User: The target is a haloacid dehalogenase from Verrucomicrobiota.

Target sequence: MLRALIFDFDGLMVDTETAIIDAWTRIHADDGFTPRHEVLRALVGHVDFKIDVWSAYPDNHDKAALDLRWRESARRMMYAAPVLPGVESLLAEAKAAGLKLAVASNSSRKHVHGHLRHRKLEQWFDTICTRDEVEHPKPEPDIYRLALTRLGVEPGEAIAFEDSRPGHEAAHRAGLRVIVIPGPSTRHDTFPHAIRQFASMAEATLSALAVLPPDWVAPSPDRV

Starting minibinder: GRKERRDALNKEHIKVVVEYLNILDAYENAGPNKESPKSLALKKQLDEKKARIEALYAELTKNYPDDPAAQHTYDLWKKLS

Co-folded model of the target and the binder:
């Protein structure tokens, strides 16, 4: 019997990744430089600490100052971004049905709580689990296991919602059924452990969830 | 000169803030045991960078009170930390 829904935050509730990329792109445009395509591709796929994200700039530019501008601009753009379509209606529907709600995020407590509070969504969740509360990030199951423990539910009684491969793997390793809603940077990824993939959270109504298998244990993907 | 000194201090102020923020990210990702050797080392670095940020802010605002750059950097540090 379904008793809980457990949500990722970044890329699932709010498109924080596009904000990071848009902030970076806007800084180049404001300064009169053209972003390099290979850097954009690396940012979209994942952040590489070894890549010079300011390589389109002449060597005489202060890259620490650019990094600070980027952090502030990205933060401002993230906070201005709306909650993604369907998220608020699913939370309201689940709460009206008496389901427990949690967040399980690889992001910091300050980041997740700050964004949820800003949008008046923090009070909807029975627990909010963040990166600093577990030893290992996704794809390890630690954050989802913490959420299940705090909610007092078994894995078969909950459904996880993710936008990313590491997140869907973490949920699967915790024994959860996982629904994937890919974001712009993950739309071409494959999600072998997802029980369902939707284009938008607006498709993930409680009636759509009620027809899902109640007890699903996927083959172990980390053995491939 | 005086202008070159101001500009050098402002540049260092920004650099130390960015270093602090990168170390803070690592600290938040070091896991829940904040008494681990890794977390304690990161915390020590955060404390050292904080002390330097405060010292630079104090020197810049004392010696160059008409230049808003130090206050802007300091406000960003507080907001982003």
């Amino acid at each position: 019997m379904l008793r809980a829904l457990i949500f990722d935050f970044d890329g699932l509730m709010v498109d924080t990744e596009t904000a990071i990329i848009d902030a970076w792109t806007r800084i180049h445009a404001d300064d009169g430089f053209t972003p390099r395509h290979e850097v954009l591709r690396a940012l979209v796929g994942h952040v590489d600490f070894k890549i010079d994200v300011w390589s389109a700039y002449p060597d005489n530019h202060d890259k620490a100052a650019l990094d600070l501008r980027w952090r502030e601009s990205a933060r401002r753009m993230m906070y201005a971004a709306p909650v993604l379509p369907g998220v608020e209606s699913l939370l309201a529907e689940a709460k009206a049905a008496g389901l427990k709600l949690a967040v399980a995020s690889n992001s910091s407590r300050k980041h997740v709580h700050g964004h949820l509070r800003h949008r008046k969504l923090e009070q909807w969740f029975d627990t909010i689990c963040t990166r600093d509360e577990v030893e290992h990030p996704k794809p390890e199951p630690d954050i989802y296991r913490l959420a299940l423990t705090r909610l007092g539910v078994e894995p078969g009684e909950a459904i996880a919602f993710e936008d990313s491969r590491p997140g869907h793997e973490a949920a699967h390793r915790a024994g959860l059924r996982v629904i994937v809603i890919p974001g712009p940077s993950t739309r071409h990824d494959t999600f072998p452990h997802a029980i369902r993939q939707f284009a938008s959270m607006a498709e993930a109504t409680l009636s759509a969830l009620a027809v899902l298998p109640p007890d699903w244990v996927a083959p172990s993907p980390d053995r491939v | 000169g005086r202008k070159e000194r101001r500009d050098a201090l402002n540049k260092e102020h920004i650099k130390v803030v960015v270093e602090y923020l990168n170390i803070l990210d690592a600290y938040e990702n070091a896991g829940p045991n904040k008494e681990s050797p890794k977390s304690l080392a990161l915390k020590k670095q955060l404390d050292e960078k904080k002390a330097r940020i405060e010292a630079l802010y104090a020197e810049l605002t004392k010696n160059y009170p008409d230049d808003p750059a130090a206050q802007h950097t300091y406000d960003l540090w507080k907001k982003l930390s």

Reply: All structures and binding outcomes here are computed, not measured.

User: What does I14M/L21Y do to the binder's affinity?

Reply: It sharply lowers predicted affinity. In the starting binder's first helix, I14 rests on target A64, A65 and L68, and L21 on target R71. The mutant has no reliable pose, so poor fit of either replacement is only a guess.

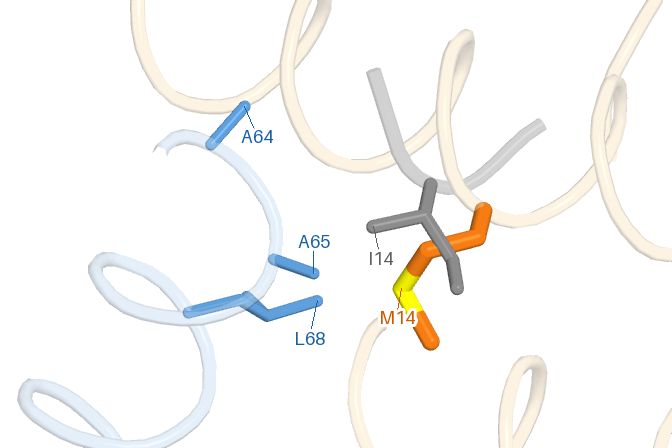
I14M beside target A64, A65 and L68, with the old side chain gray, the new one orange and target residues blue. Throughout, dashed lines are the polar contacts of just the one model drawn; some don't hold up in repeat predictions, and the text doesn't count them.

User: Where does K79L land relative to the start?

Reply: Above it in the predictions, becoming the best design so far. K79, in helix 3, forms a salt bridge with target E72 but lies against positively charged target R75. Leucine keeps the R75 contact, probably relieving repulsion, and its backbone hydrogen-bonds to target K110.

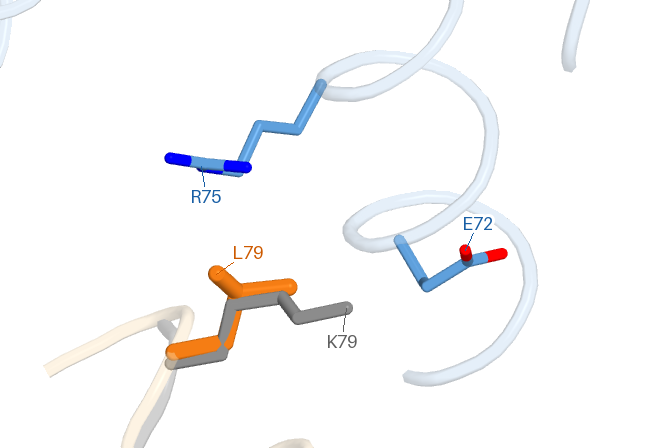
K79L with target E72 and R75.

User: Is N22H a poorer binder, as my colleague thinks?

Reply: Yes, it is predicted to be far poorer. N22, in helix 1, hydrogen-bonds to target R71, whereas histidine only grazes target D67 and R71. Losing that bond may explain the drop.

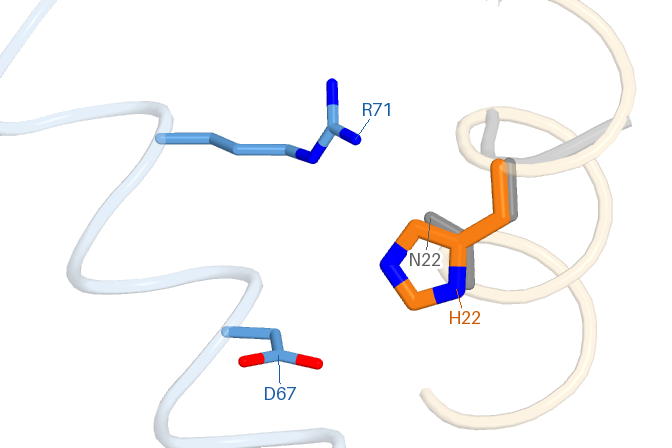
N22H with target D67 and R71.

User: Does N22D lose affinity?

Reply: Yes, computed affinity falls steeply. The binder docks differently, and the aspartate pairs with target R26 in place of the hydrogen bond to target R71.

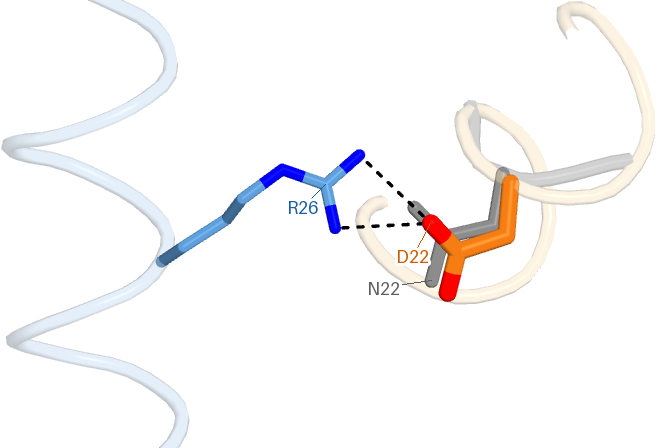
N22D near target R26, with the old binder overlaid on the new pose.

User: Is binding preserved, improved or reduced following N22F/L76P?

Reply: Greatly reduced in the model, with no dependable pose. Phenylalanine cannot reproduce N22's bond to target R71. Proline may disrupt helix 3, where L76 meets target L68 and E72. Either could be responsible.

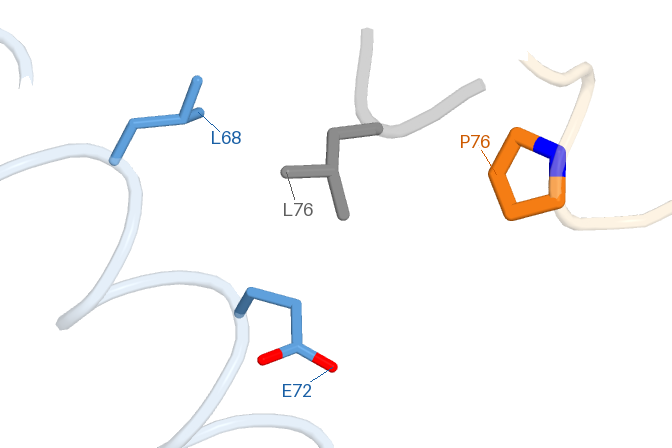
L76P overlaid on the earlier pose, with target L68 and E72.

User: Should E28D be considered a gain-of-binding mutant?

Reply: No, it is predicted to be neutral and is not kept. Late in helix 1, E28 skims target S108, R131 and D132. The shorter aspartate settles against S108 without evident benefit.

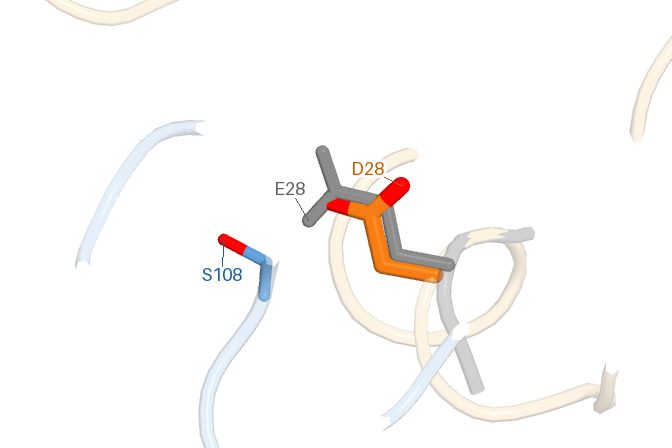
E28D with target S108.

User: What does N29Q do to affinity?

Reply: Nothing meaningful in the predictions, so N29 stays. Both amides hydrogen-bond to target R131, with a backbone bond as well, which suggests room for the extra length.

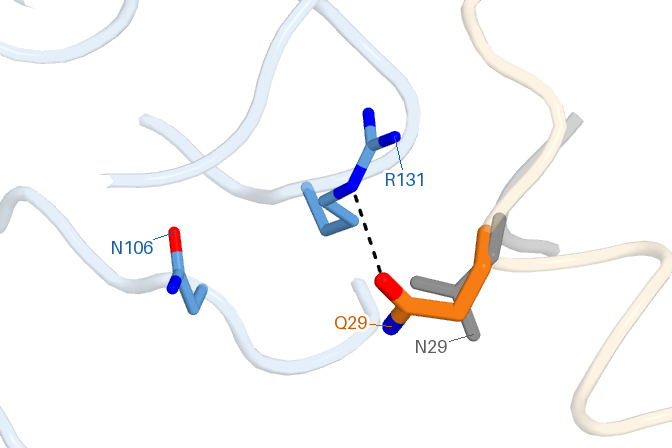
N29Q with target N106 and R131.

User: Where does V18A land against the best design so far?

Reply: On par in computed binding, so V18 stays. This helix 1 valine contacts target A64, D67 and L68. Alanine loses D67 but holds the two nonpolar partners, which apparently suffices.

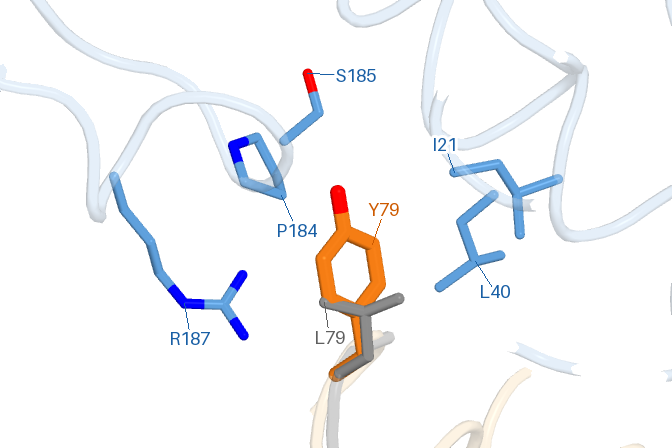
V18A with target A64, D67 and L68.

User: Before moving on, are those in sequence?

Reply: The V18A comparison and the next one use the same parent, K79L.

User: Does D25R/L79Y bind more poorly, as my colleague thinks?

Reply: Yes, far more poorly in the model. D25's salt bridge to target R71 and L79's contacts with target R75 and K110 give way to a different pose. Binder R25 meets target T18 and D22, while binder Y79 meets target L40, S185 and R187. Reversing the charge opposite R71 is a plausible but unisolated cause.

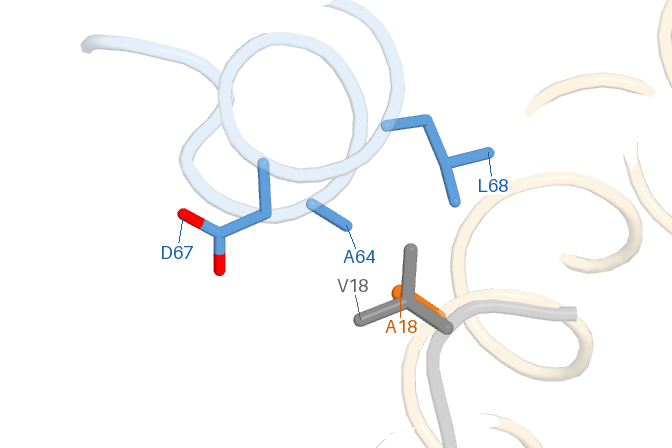
L79Y with target I21, L40, P184, S185 and R187, with the old binder overlaid on the new pose.

User: Does V18W/N29Q lose affinity?

Reply: Yes, the predicted loss is large, and no credible pose emerges. Since N29Q alone is neutral, tryptophan is the likely cause, perhaps too bulky for valine's place against target A64, D67 and L68.

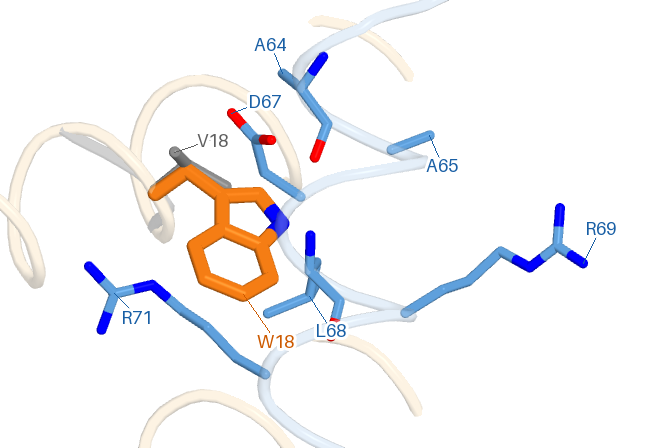
V18W overlaid on the earlier pose, near target A64, D67 and L68.

User: Is binding preserved, improved or reduced following S39K/L79W?

Reply: Improved in the predictions, and both changes carry forward. Where leucine lies against target R75, tryptophan spans target E72, R75 and R76, and its backbone bond goes to R75 instead of target K110. Binder position 39, in helix 2, has no stable target contact either way. The broad ring is the likelier contributor, though neither change is tested alone.

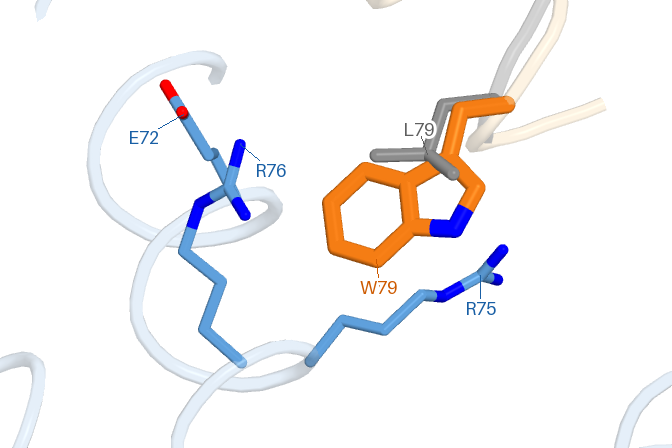
L79W with target E72, R75 and R76.

User: Should L24D/E28D be considered a gain-of-binding mutant?

Reply: Yes, it gains predicted binding and becomes the best design so far. D28 sits against target S108, which E28 only brushes, while binder position 24 has no lasting target contact before or after. E28D alone is neutral in an earlier design, so the contacts do not explain the gain.

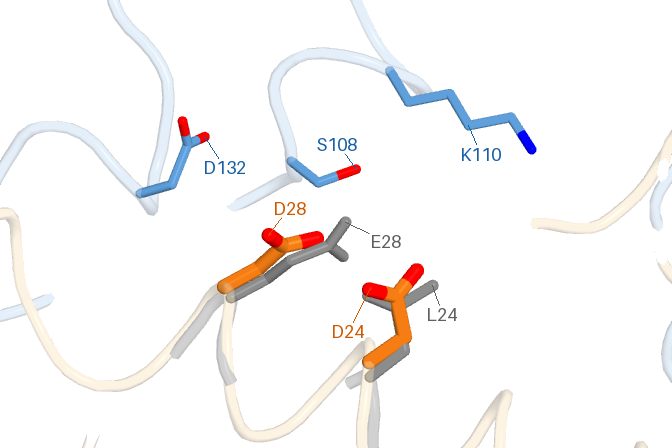
L24D/E28D with target S108, K110 and D132.

User: What does P32R/W79Q do to affinity?

Reply: Modelled affinity holds steady, and neither change is kept. In the binder's loop, arginine retains proline's contacts with target E133 and V134 but loses E135. Glutamine keeps only target R75 of tryptophan's partners. Arginine's charge near the glutamates might offset these losses.

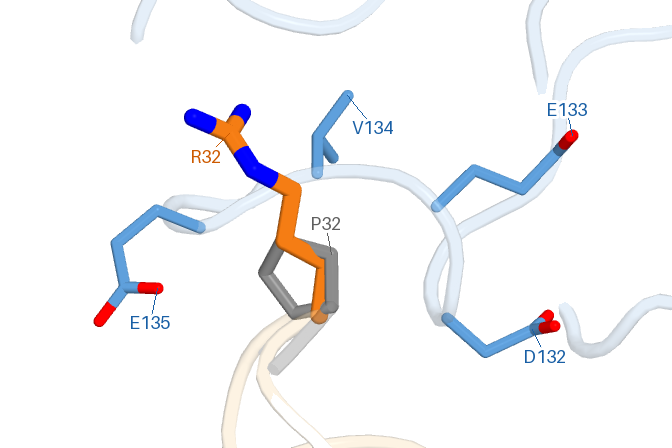
P32R with target D132, E133, V134 and E135.

User: Where does K15M/N22E land against the best design so far?

Reply: Below it in predicted binding. Binder position 15 hardly reaches target A64 with either residue. Glutamate at 22 loses the hydrogen bond to target R71 and approaches negatively charged target D67, making it the likelier cause.

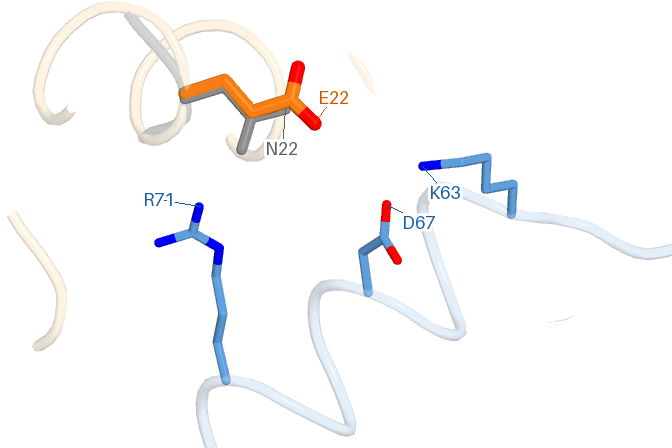
N22E with target K63, D67 and R71.

User: My colleague thinks L21N/G31A binds more poorly. Does it?

Reply: Yes, much more poorly in the model, with no trustworthy pose. Asparagine may be too short and polar to replace L21 against target R71. Alanine could also strain the loop where G31 skirts target R131, D132, V134 and E135.

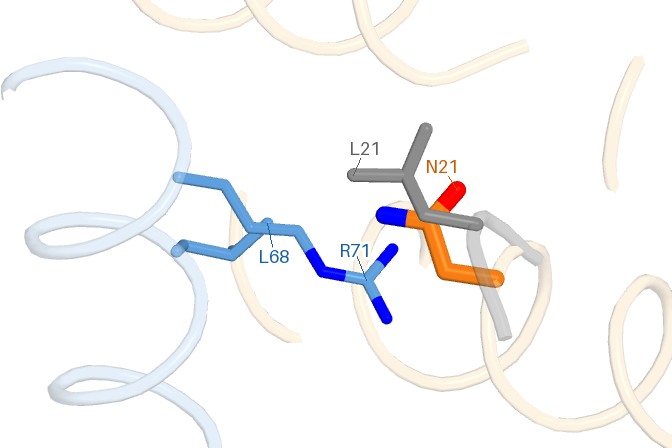
L21N with target L68 and R71.

User: Does I14W/W79D lose affinity?

Reply: Yes, predicted affinity drops heavily. Tryptophan at 14 keeps target A65 but trades A64 and L68 for D62. Aspartate at 79 still touches target R75 and makes a backbone bond to target K110, but loses E72 and R76. Poorer packing at either site could contribute.

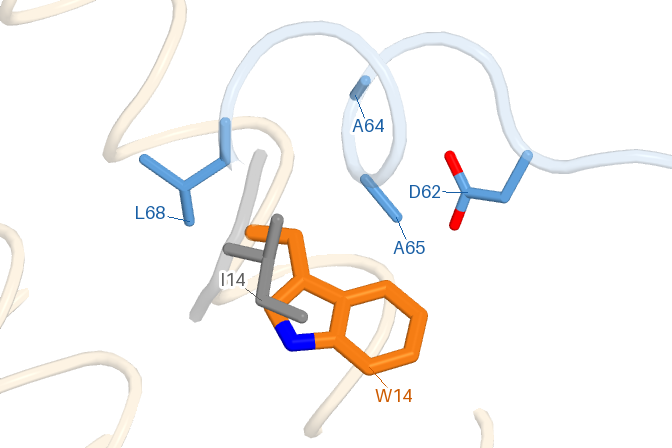
I14W with target D62, A64, A65 and L68.

User: Is binding preserved, improved or reduced following N22D/L76F?

Reply: Strongly reduced in the predictions, although a salt bridge replaces N22's hydrogen bond to target R71. Phenylalanine at 76 keeps target E72 but loses target L68. N22D also fares badly alone, so L76F need not be the cause.

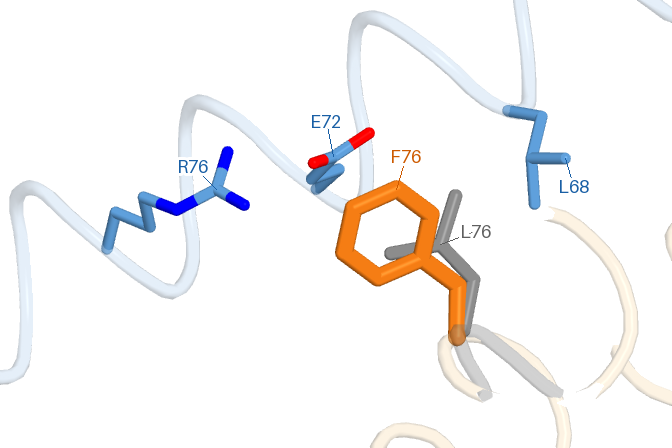
L76F with target L68, E72 and R76.

User: Should I14V/L80K be considered a gain-of-binding mutant?

Reply: No, computed binding is far weaker. Valine retains I14's contacts with target A64, A65 and L68. L80, in helix 3, lies against target R71 and R75, and lysine brings a positive charge close to both. Repulsion is the likelier explanation, though the changes are not separated.

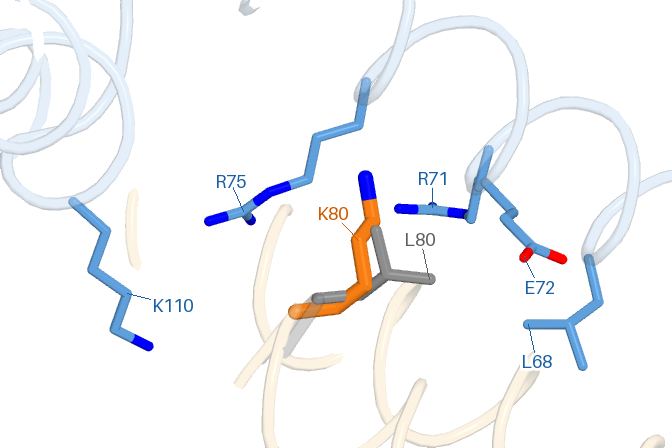
L80K with target L68, R71, E72, R75 and K110.

User: Which design is best overall?

Reply: The one carrying L24D/E28D/S39K/K79W, predicted to bind far better than the start, with a confidently modelled interface.

Its sequence: GRKERRDALNKEHIKVVVEYLNIDDAYDNAGPNKESPKKLALKKQLDEKKARIEALYAELTKNYPDDPAAQHTYDLWKWLS

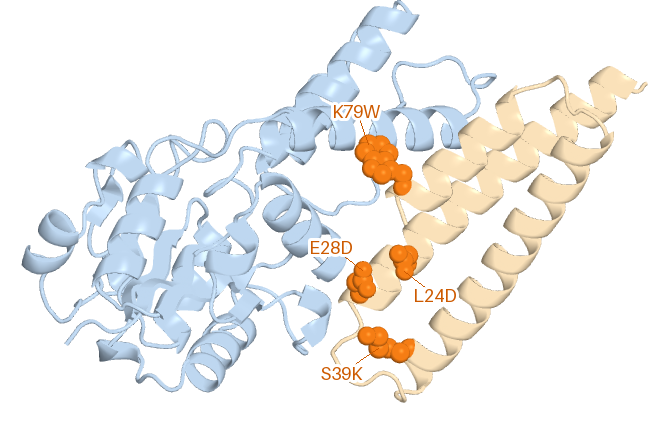
The final complex, with the target pale blue, the binder pale orange and side chains that differ from the start as orange spheres.

User: What does this target want from a binder?

Reply: The predictions favor moderately sized nonpolar side chains along the target helix from A64 to R76: binder I14, valine or alanine at 18, and leucines at 21, 76 and 80. Position 79 does well uncharged beside target R75, with tryptophan covering the most residues.

They also favor binder N22 and D25 as polar partners for target R71, and an amide at 29 for target R131. At the edge, binder D28 meets target S108, P32 meets target E133 to E135, and S81 makes a backbone bond to target K110. Aspartates at 24 and 28 are favored as a pair.

The predictions argue against replacing N22, even with an acid, and against great bulk at 18. Less certainly, since the changes come in pairs, they disfavor positive charge at 25 or 80, a large ring at 14, aspartate at 79, and replacing L21 or L76.